# Side-chain replacements in a minibinder against a Triparma trafficking protein particle complex subunit

Target sequence: MSYLSLLITSRSGGLIFHTPLSPHTPPLQTNDWLRIGSTFHSLIAISKTATPTTTKEGITKVTCDNINISILSTPTGIKFYLVSDANVTNPPLNEIYAAWSDWVLKNPFYEIDMPVRGERFRREVERICGYTR

Starting minibinder, 67 residues: DFEKKKKKLEKLAIKLAKAIVKIMKMFGGGGTMKITFDNSDSRLLRILIKLLEIAIKIAMRRRRRKK

Predicted complex (target, then binder):
């Protein structure tokens, strides 16, 4: 079992951050990851259309063939997608969100919905997910 | 109305299936797709899942493959 990638999308589905988490992660170009994030956003949106409005928790996991996606939705609409090649029972999404708050949200140059290039945040995510280059 | 929602889901499922096929190819997949969602179940969601799986199978079948 290994984590493949972390994607973070804005409220509108734009990709604001991505990092690979394994040497097995496909070496895709930025535009490919943009499409992946947009697709994940759309998949969640269409599933909400199909789900009763009284559901509180929302979807936190999607499995597709060889790929598992663990999802953390925040109150501001930013979504964290942790992609893995196996089922993960305790994805460290809360720790990643705490790191996001510490290293991204507290940065005075942070702009909502703009791509983030935070090297410190990336290193912290790698440490949390156990990725050693 | 249920039938209106079902027709809307059909349109969205076809569009989304094309995008999902591209992603599966990027991750080296090419087999049968099974889709599951946690924490949710409804008649419309089960229809959506079935429509996505069918549309993905059709999209995968139409591609030429050499092995």
């Amino acid at each position: 079992m290994s984590y493949l990638s972390l994607l973070i999308t804005s409220r509108s589905g734009g990709l604001i951050f991505h990092t690979p988490l394994s040497p097995h992660t496909p070496p895709l170009q930025t535009n490919d990851w943009l499409r992946i994030g947009s697709t994940f956003h759309s998949l969640i949106a269409i599933s909400k259309t199909a789900t009763p409005t009284t559901t509180k928790e929302g979807i936190t996991k999607v499995t597709c063939d060889n790929i598992n996606i663990s999802i953390l939705s925040t109150p501001t609409g930013i979504k964290f997608y942790l992609v893995s090649d196996a089922n993960v029972t305790n994805p460290p999404l809360n720790e990643i969100y705490a790191a996001w708050s510490d290293w991204v949200l507290k940065n005075p140059f942070y702009e909502i919905d703009m791509p983030v290039r935070g090297e410190r945040f990336r290193r912290e995510v790698e440490r949390i997910c156990g990725y050693t280059r | 109305d249920f039938e209106k929602k079902k027709k809307k889901l059909e349109k969205l499922a076809i569009k989304l299936a094309k995008a999902i096929v591209k992603i599966m190819k990027m991750f080296g997949g090419g087999g049968t797709m099974k889709i599951t969602f946690d924490n949710s179940d409804s008649r419309l969601l089960r229809i959506l899942i079935k429509l996505l799986e069918i549309a993905i199978k059709i999209a995968m079948r139409r591609r030429r493959r050499k092995k």

The target was a trafficking protein particle complex subunit from Triparma, or possibly one domain of it. Its site combined a largely hydrophobic helical face with the edge of a strand. The binder's first helix lay along target I36, T39, S42, L43, I46 and A50, and ended with binder F27 among target L4, P26, W33, I67 and V83. A short binder strand and the following loop paired with the backbone of target K61, T63 and D65, while the second helix covered target I46, S47 and A50.

All structures and changes in binding described here were computed, with none measured by experiment.

## 1. L12Y and D41Y

With L12Y and D41Y, the modelled interface was about as good as that of the starting design, which was kept. In the first helix, tyrosine rested on target I46 as leucine had, while loop position 41 made no lasting contact with either side chain. Binder T36 lost its hydrogen bonds to target T63. The aromatic rings found no new partners.

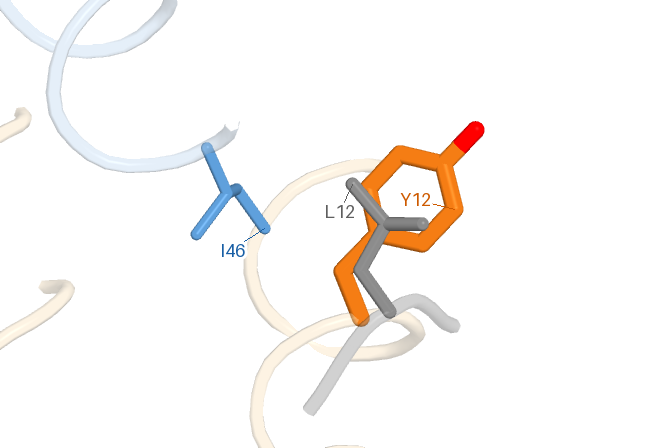
L12Y beside target I46, with the old side chain in gray, the new one in orange and the target's residues in blue. These views use one predicted model apiece and draw its polar contacts as dashes; the discussion ignores those that don't recur across predictions.

## 2. I23L and L48M

The modelled interface deteriorated when I23L was combined with L48M. Binder I23, in the first helix, had lain against target I36 and T39, and binder L48, in the second, against target I46. The new design could not be placed reliably on the target, so no contacts explained the loss. Keeping both positions hydrophobic was evidently not enough.

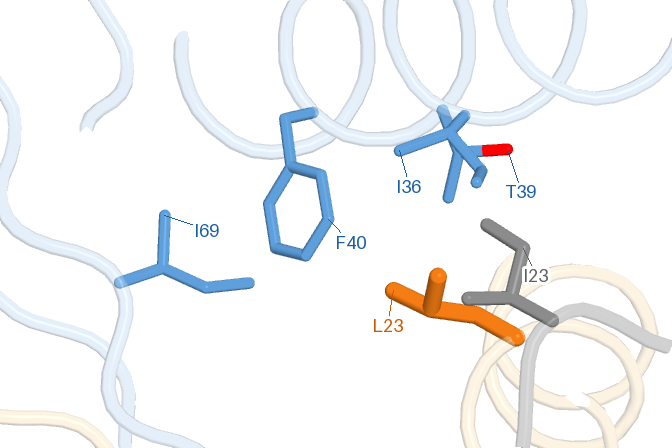
I23L with target I36, T39, F40 and I69.

## 3. A13M, A19H, M24R and K34W

This design carried A13M, A19H and M24R in the first helix and K34W in the strand, and its modelled interface deteriorated. Binder M13 reached target I46, binder H19 stayed on target T39, and binder R24 formed a salt bridge with target D65. Tryptophan, however, lacked the backbone hydrogen bond that lysine had made to target D65. Poorer strand pairing may have outweighed the added contacts.

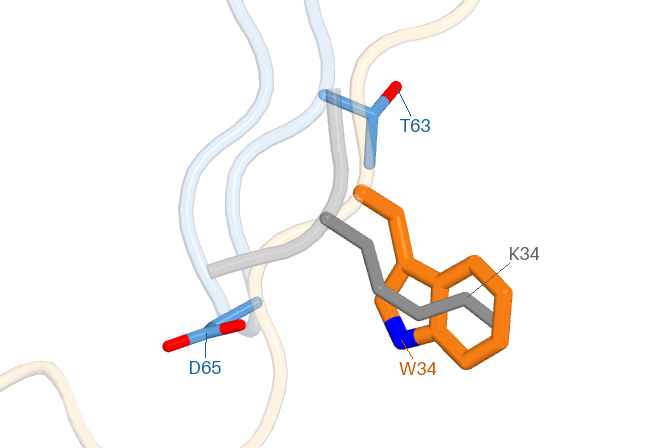
K34W near target T63 and D65.

## 4. L9E and K34R

L9E and K34R together caused the modelled interface to deteriorate. Binder L9 had covered target I46 and A50, a nonpolar patch poorly suited to a charged glutamate, and E9 held no stable contact. In the strand, arginine preserved the positive charge but lost the backbone bond to target D65. Either loss could have been responsible.

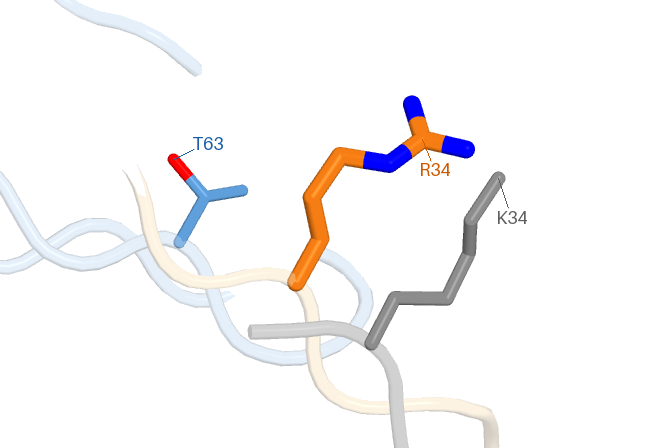
K34R next to target T63.

## 5. I23H and M33Y

The replacements I23H and M33Y left the modelled interface about level, and neither was carried forward. Histidine kept the contacts with target I36 and T39 and added hydrogen bonds to target T39 and the backbone of target R35. In the loop, tyrosine lay on target C64, where methionine had only grazed target D65. Binder T36 lost its backbone bond to target T63, which may have offset these gains.

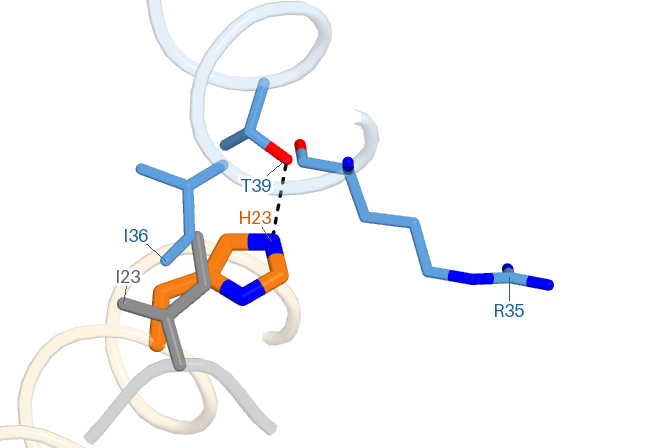
I23H among target R35, I36 and T39.

## 6. F37Q and S42K

Under the loop replacements F37Q and S42K, the modelled interface deteriorated. Binder F37 had sat among target L43, S47, I59 and V62, whereas glutamine merely brushed target G58, I59 and T60. Lysine touched target T51 in place of serine's hydrogen bond to the backbone of target A50. A polar amide was plausibly a poor match for this mostly hydrophobic patch, though its effect was not isolated.

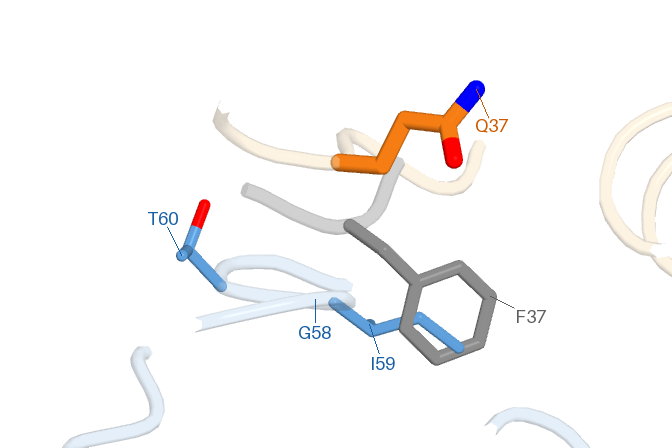
F37Q with target G58, I59 and T60, the old binder laid onto the new pose.

## 7. F37A and D38T

Pairing F37A with D38T made little difference to the modelled interface, so the starting design remained the best so far. Alanine retained only the contact with target I59. Binder D38 had hydrogen-bonded to target T60 and K61, while threonine bonded to target G58. Binder K34 now paired with target T63, suggesting that the strand had slid into an alternative register that could do without the phenyl ring.

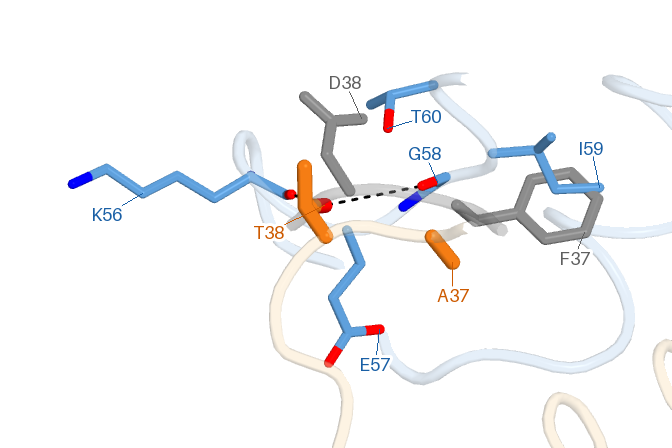
D38T and F37A with target K56, E57, G58, I59 and T60, the old binder laid onto the new pose.

## 8. L16I and F37A

With L16I and F37A, the modelled interface improved greatly, and this became the best design so far. Isoleucine kept leucine's contacts with target S42 and L43 and added target I46. Alanine only skimmed target G58, I59 and T60, but binder I20 now reached target L43, binder I23 met target F40, and binder G30 paired with the backbone of target D65.

Removing the bulky ring may have let the first helix settle more fully against the target. Since F37A had brought no gain alongside D38T, the benefit probably depended on L16I or on the combination.

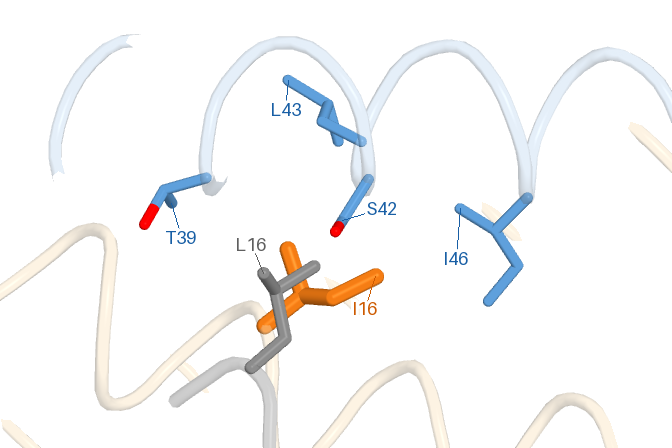
L16I against target T39, S42, L43 and I46.

## 9. I23L and D38V

Adding I23L and D38V to that design made the modelled interface deteriorate sharply. Leucine touched target I36, T39 and F40, just as isoleucine had. Valine kept the backbone bond to target G58 but lost aspartate's hydrogen bond to the backbone of target E57, and binder I20 came away from target L43. I23L had also featured in design 2, hinting that leucine's shape fitted poorly, although neither design tested it alone.

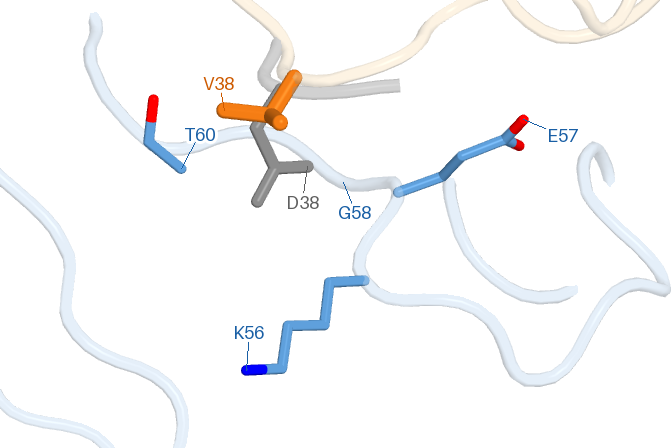
D38V beside target K56, E57, G58 and T60.

## 10. G29Q and T32I

The modelled interface held steady with G29Q and T32I, and both loop replacements were dropped. Where glycine had made only glancing contact, glutamine lay against target C64, N66 and I67 and hydrogen-bonded to the backbone of target N66. Binder position 32 stayed at the margin. The loss of backbone pairing between binder G30 and target D65 may have cancelled what glutamine added.

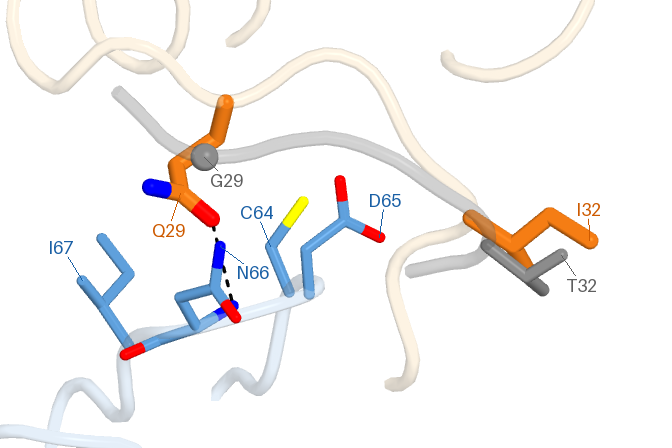
G29Q and T32I near target C64, D65, N66 and I67.

## 11. I23T and M33V

I23T and M33V improved the modelled interface, and both were carried forward. Threonine, branched at the same carbon as isoleucine but smaller, stayed on target I36 and F40 and let go of target T39. Valine largely withdrew from target V62 and C64, which methionine had covered. Meanwhile, binder M24 reached target V62 and binder F27 reached target I36, so the smaller side chains may have made room for their neighbours.

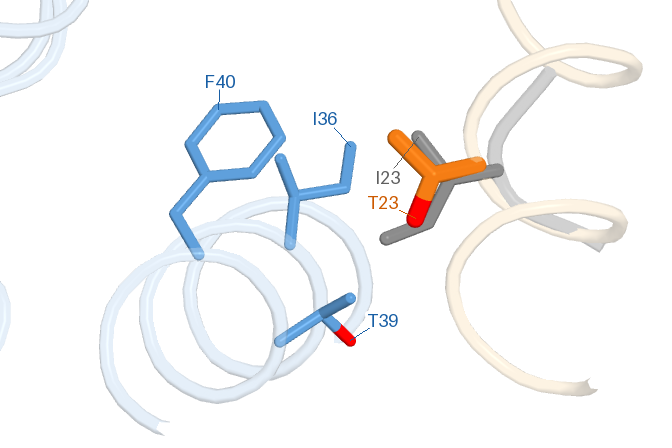
I23T with target I36, T39 and F40.

## 12. G29S, G30S, D38P and L44K

A design combining G29S, G30S, D38P and L44K improved the modelled interface and became the best so far. Binder S29 rested on target C64 and D65, where glycine had hardly engaged, and the backbones of binder S30 and G31 hydrogen-bonded to target D65. Proline stayed on target T60 but gave up the backbone bond to target G58. Lysine took over leucine's contact with target A50.

Replacing glycines and introducing proline could have stiffened the loops on either side of the strand, but no single replacement could be credited.

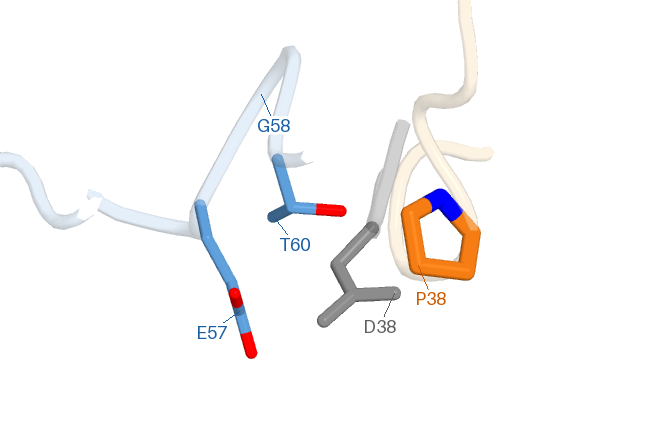
D38P alongside target E57, G58 and T60.

## 13. A13S and A37I

After A13S and A37I, the modelled interface was much the same, and neither was retained. Serine, like alanine, scarcely reached target I46. Isoleucine lay on target I59 as alanine had, and binder I49 also met that residue, while binder K44 left target A50. Binder position 37 thus seemed to have room for a larger aliphatic side chain without needing one.

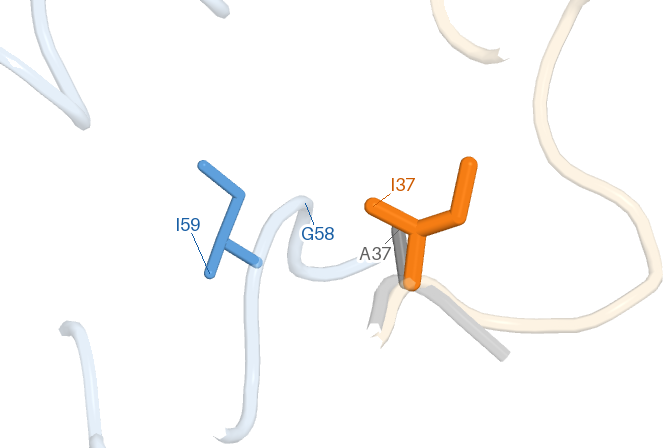
A37I next to target G58 and I59.

## 14. F27M, S29D, S30K and L52A

The modelled interface deteriorated with F27M, S29D, S30K and L52A. Methionine kept target I36, I67 and V83 but missed target L4, P26 and W33, which the ring had also reached. Aspartate hydrogen-bonded to the backbone of target D65, N66 and I67, at the price of placing its negative charge near that of target D65. Binder K30 lost the bond to target D65, and binder A52 lost a faint contact with target L43. Incomplete filling of the hydrophobic pocket was a likely contributor.

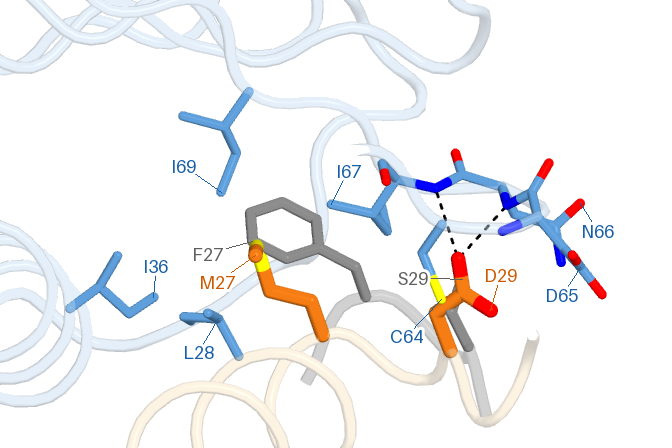
F27M and S29D with target L28, I36, C64, D65, N66, I67 and I69.

## 15. M24L and T36E

M24L and T36E neither improved nor worsened the modelled interface appreciably, leaving design 12 the best so far. Leucine replaced methionine against target C64. Glutamate kept threonine's backbone bonds to target T60 and K61 and lay against that lysine, with no salt bridge evident. Pairing through the main chain probably explained why this strand position accepted a different side chain.

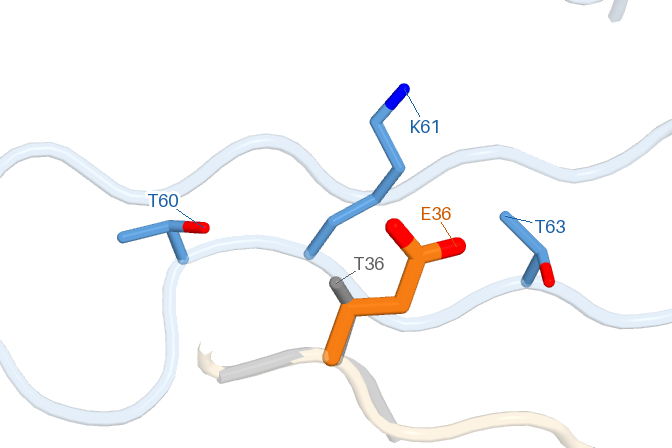
T36E near target T60, K61 and T63.

## 16. A19R, F27H, G31K and A37Y

When A19R, F27H, G31K and A37Y were introduced together, the modelled interface deteriorated severely. No dependable arrangement of the complex emerged, so only the old contacts offered clues. Binder A19 had touched target T39, binder G31 had bonded to target D65, and binder A37 had rested on target I59. Histidine may have been too polar for the pocket around binder F27, or tyrosine too bulky at position 37, but the cause remained unresolved.

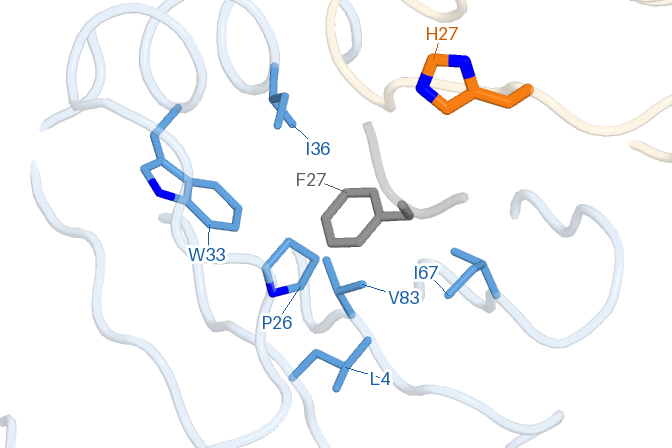
F27H with target L4, P26, W33, I36, I67 and V83, the variant laid onto the earlier design's pose.

## 17. F27I, K34E, I49T and L52A

F27I, K34E, I49T and L52A produced a large deterioration in the modelled interface. Of the pocket that phenylalanine had filled, isoleucine reached only target I67. Glutamate preserved the backbone bond to target T63, threonine rested more fully on target I59, and alanine no longer grazed target L43. Binder L9 and I16 also lost target I46 and S42, respectively. The emptied pocket seemed the likeliest cause, although L52A, shared with design 14, could have contributed.

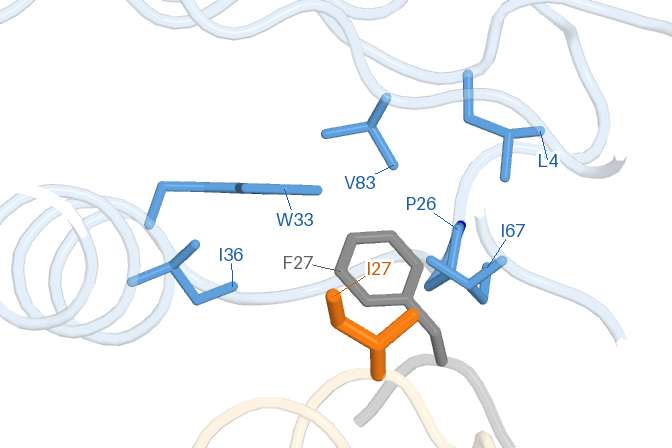
F27I with target L4, P26, W33, I36, I67 and V83.

## 18. M24Q and F27K

With M24Q and F27K in the first helix, the modelled interface deteriorated. Lysine made no persistent contact, consistent with the cost of burying a charge among hydrophobic residues. The binder shifted, bringing glutamine onto target L4 and I67 where methionine had touched target C64. Binder I16 lost target S42 and I46, and binder I20 lost target L43, suggesting that the phenyl ring had helped to position the whole helix.

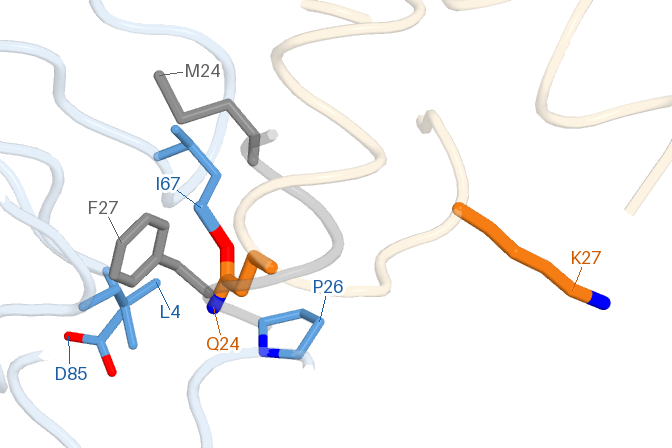
M24Q and F27K with target L4, P26, I67 and D85, the old binder laid onto the new pose.

## 19. A19R and S42E

The modelled interface was essentially unchanged in quality by A19R and S42E, which were not kept. Arginine retained alanine's contact with target T39 and hydrogen-bonded to target S38, T39 and S42. In the binder's loop, glutamate settled against target T51, which serine had only brushed. The new hydrogen bonds may merely have repaid the cost of displacing water and ordering a long side chain.

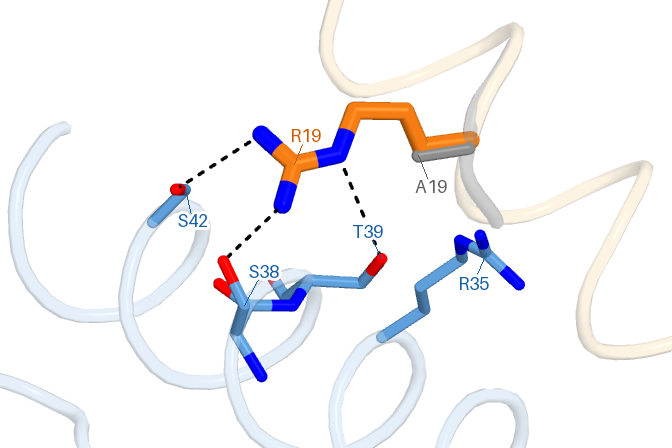
A19R beside target R35, S38, T39 and S42.

## The best design and what the target wanted

Design 12 was the best overall, with a modelled interface far better than the starting one and a confidently predicted structure. It carried L16I, I23T, G29S, G30S, M33V, F37A, D38P and L44K.

Final sequence: DFEKKKKKLEKLAIKIAKAIVKTMKMFGSSGTVKITAPNSDSRKLRILIKLLEIAIKIAMRRRRRKK

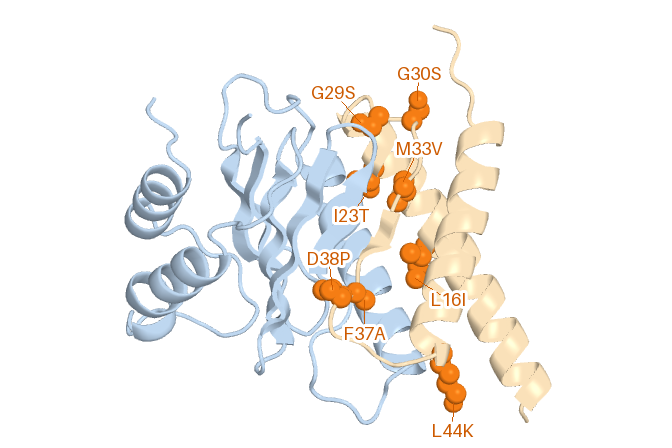
The whole final complex, with the target in pale blue, the binder in pale orange and the side chains that differ from the start as orange spheres.

The predictions favoured a mostly aliphatic surface against the target's helix. Binder L9, L12, I16 and L48 surrounded target I46, binder I16 and I20 covered target L43, and binder L45 lay on target S47, A50 and T51. The preferred designs had β-branched residues at binder positions 16 and 23, isoleucine and threonine, together with phenylalanine at 27 in the pocket formed by target L4, P26, W33, I36, I67 and V83.

Along the target's strand, the predictions favoured backbone pairing from binder positions 34 and 36 to target T63, K61 and T60, with hydrophobic binder I35 on target I59 and V62. Alanine or isoleucine suited binder position 37. The flanking loops did best with serines at 29 and 30, close to target D65, and proline at 38.

Because replacements always came in groups, the warnings were inferences. Every design that replaced binder F27 fared worse, as did both containing I23L and those with glutamate at 9 or with glutamine or tyrosine at 37. Extra side-chain hydrogen bonds from binder positions 19, 23 and 29 brought no clear predicted gain. Overall, the predictions favoured keeping the aromatic ring in its pocket, the first helix closely fitted and the strand paired.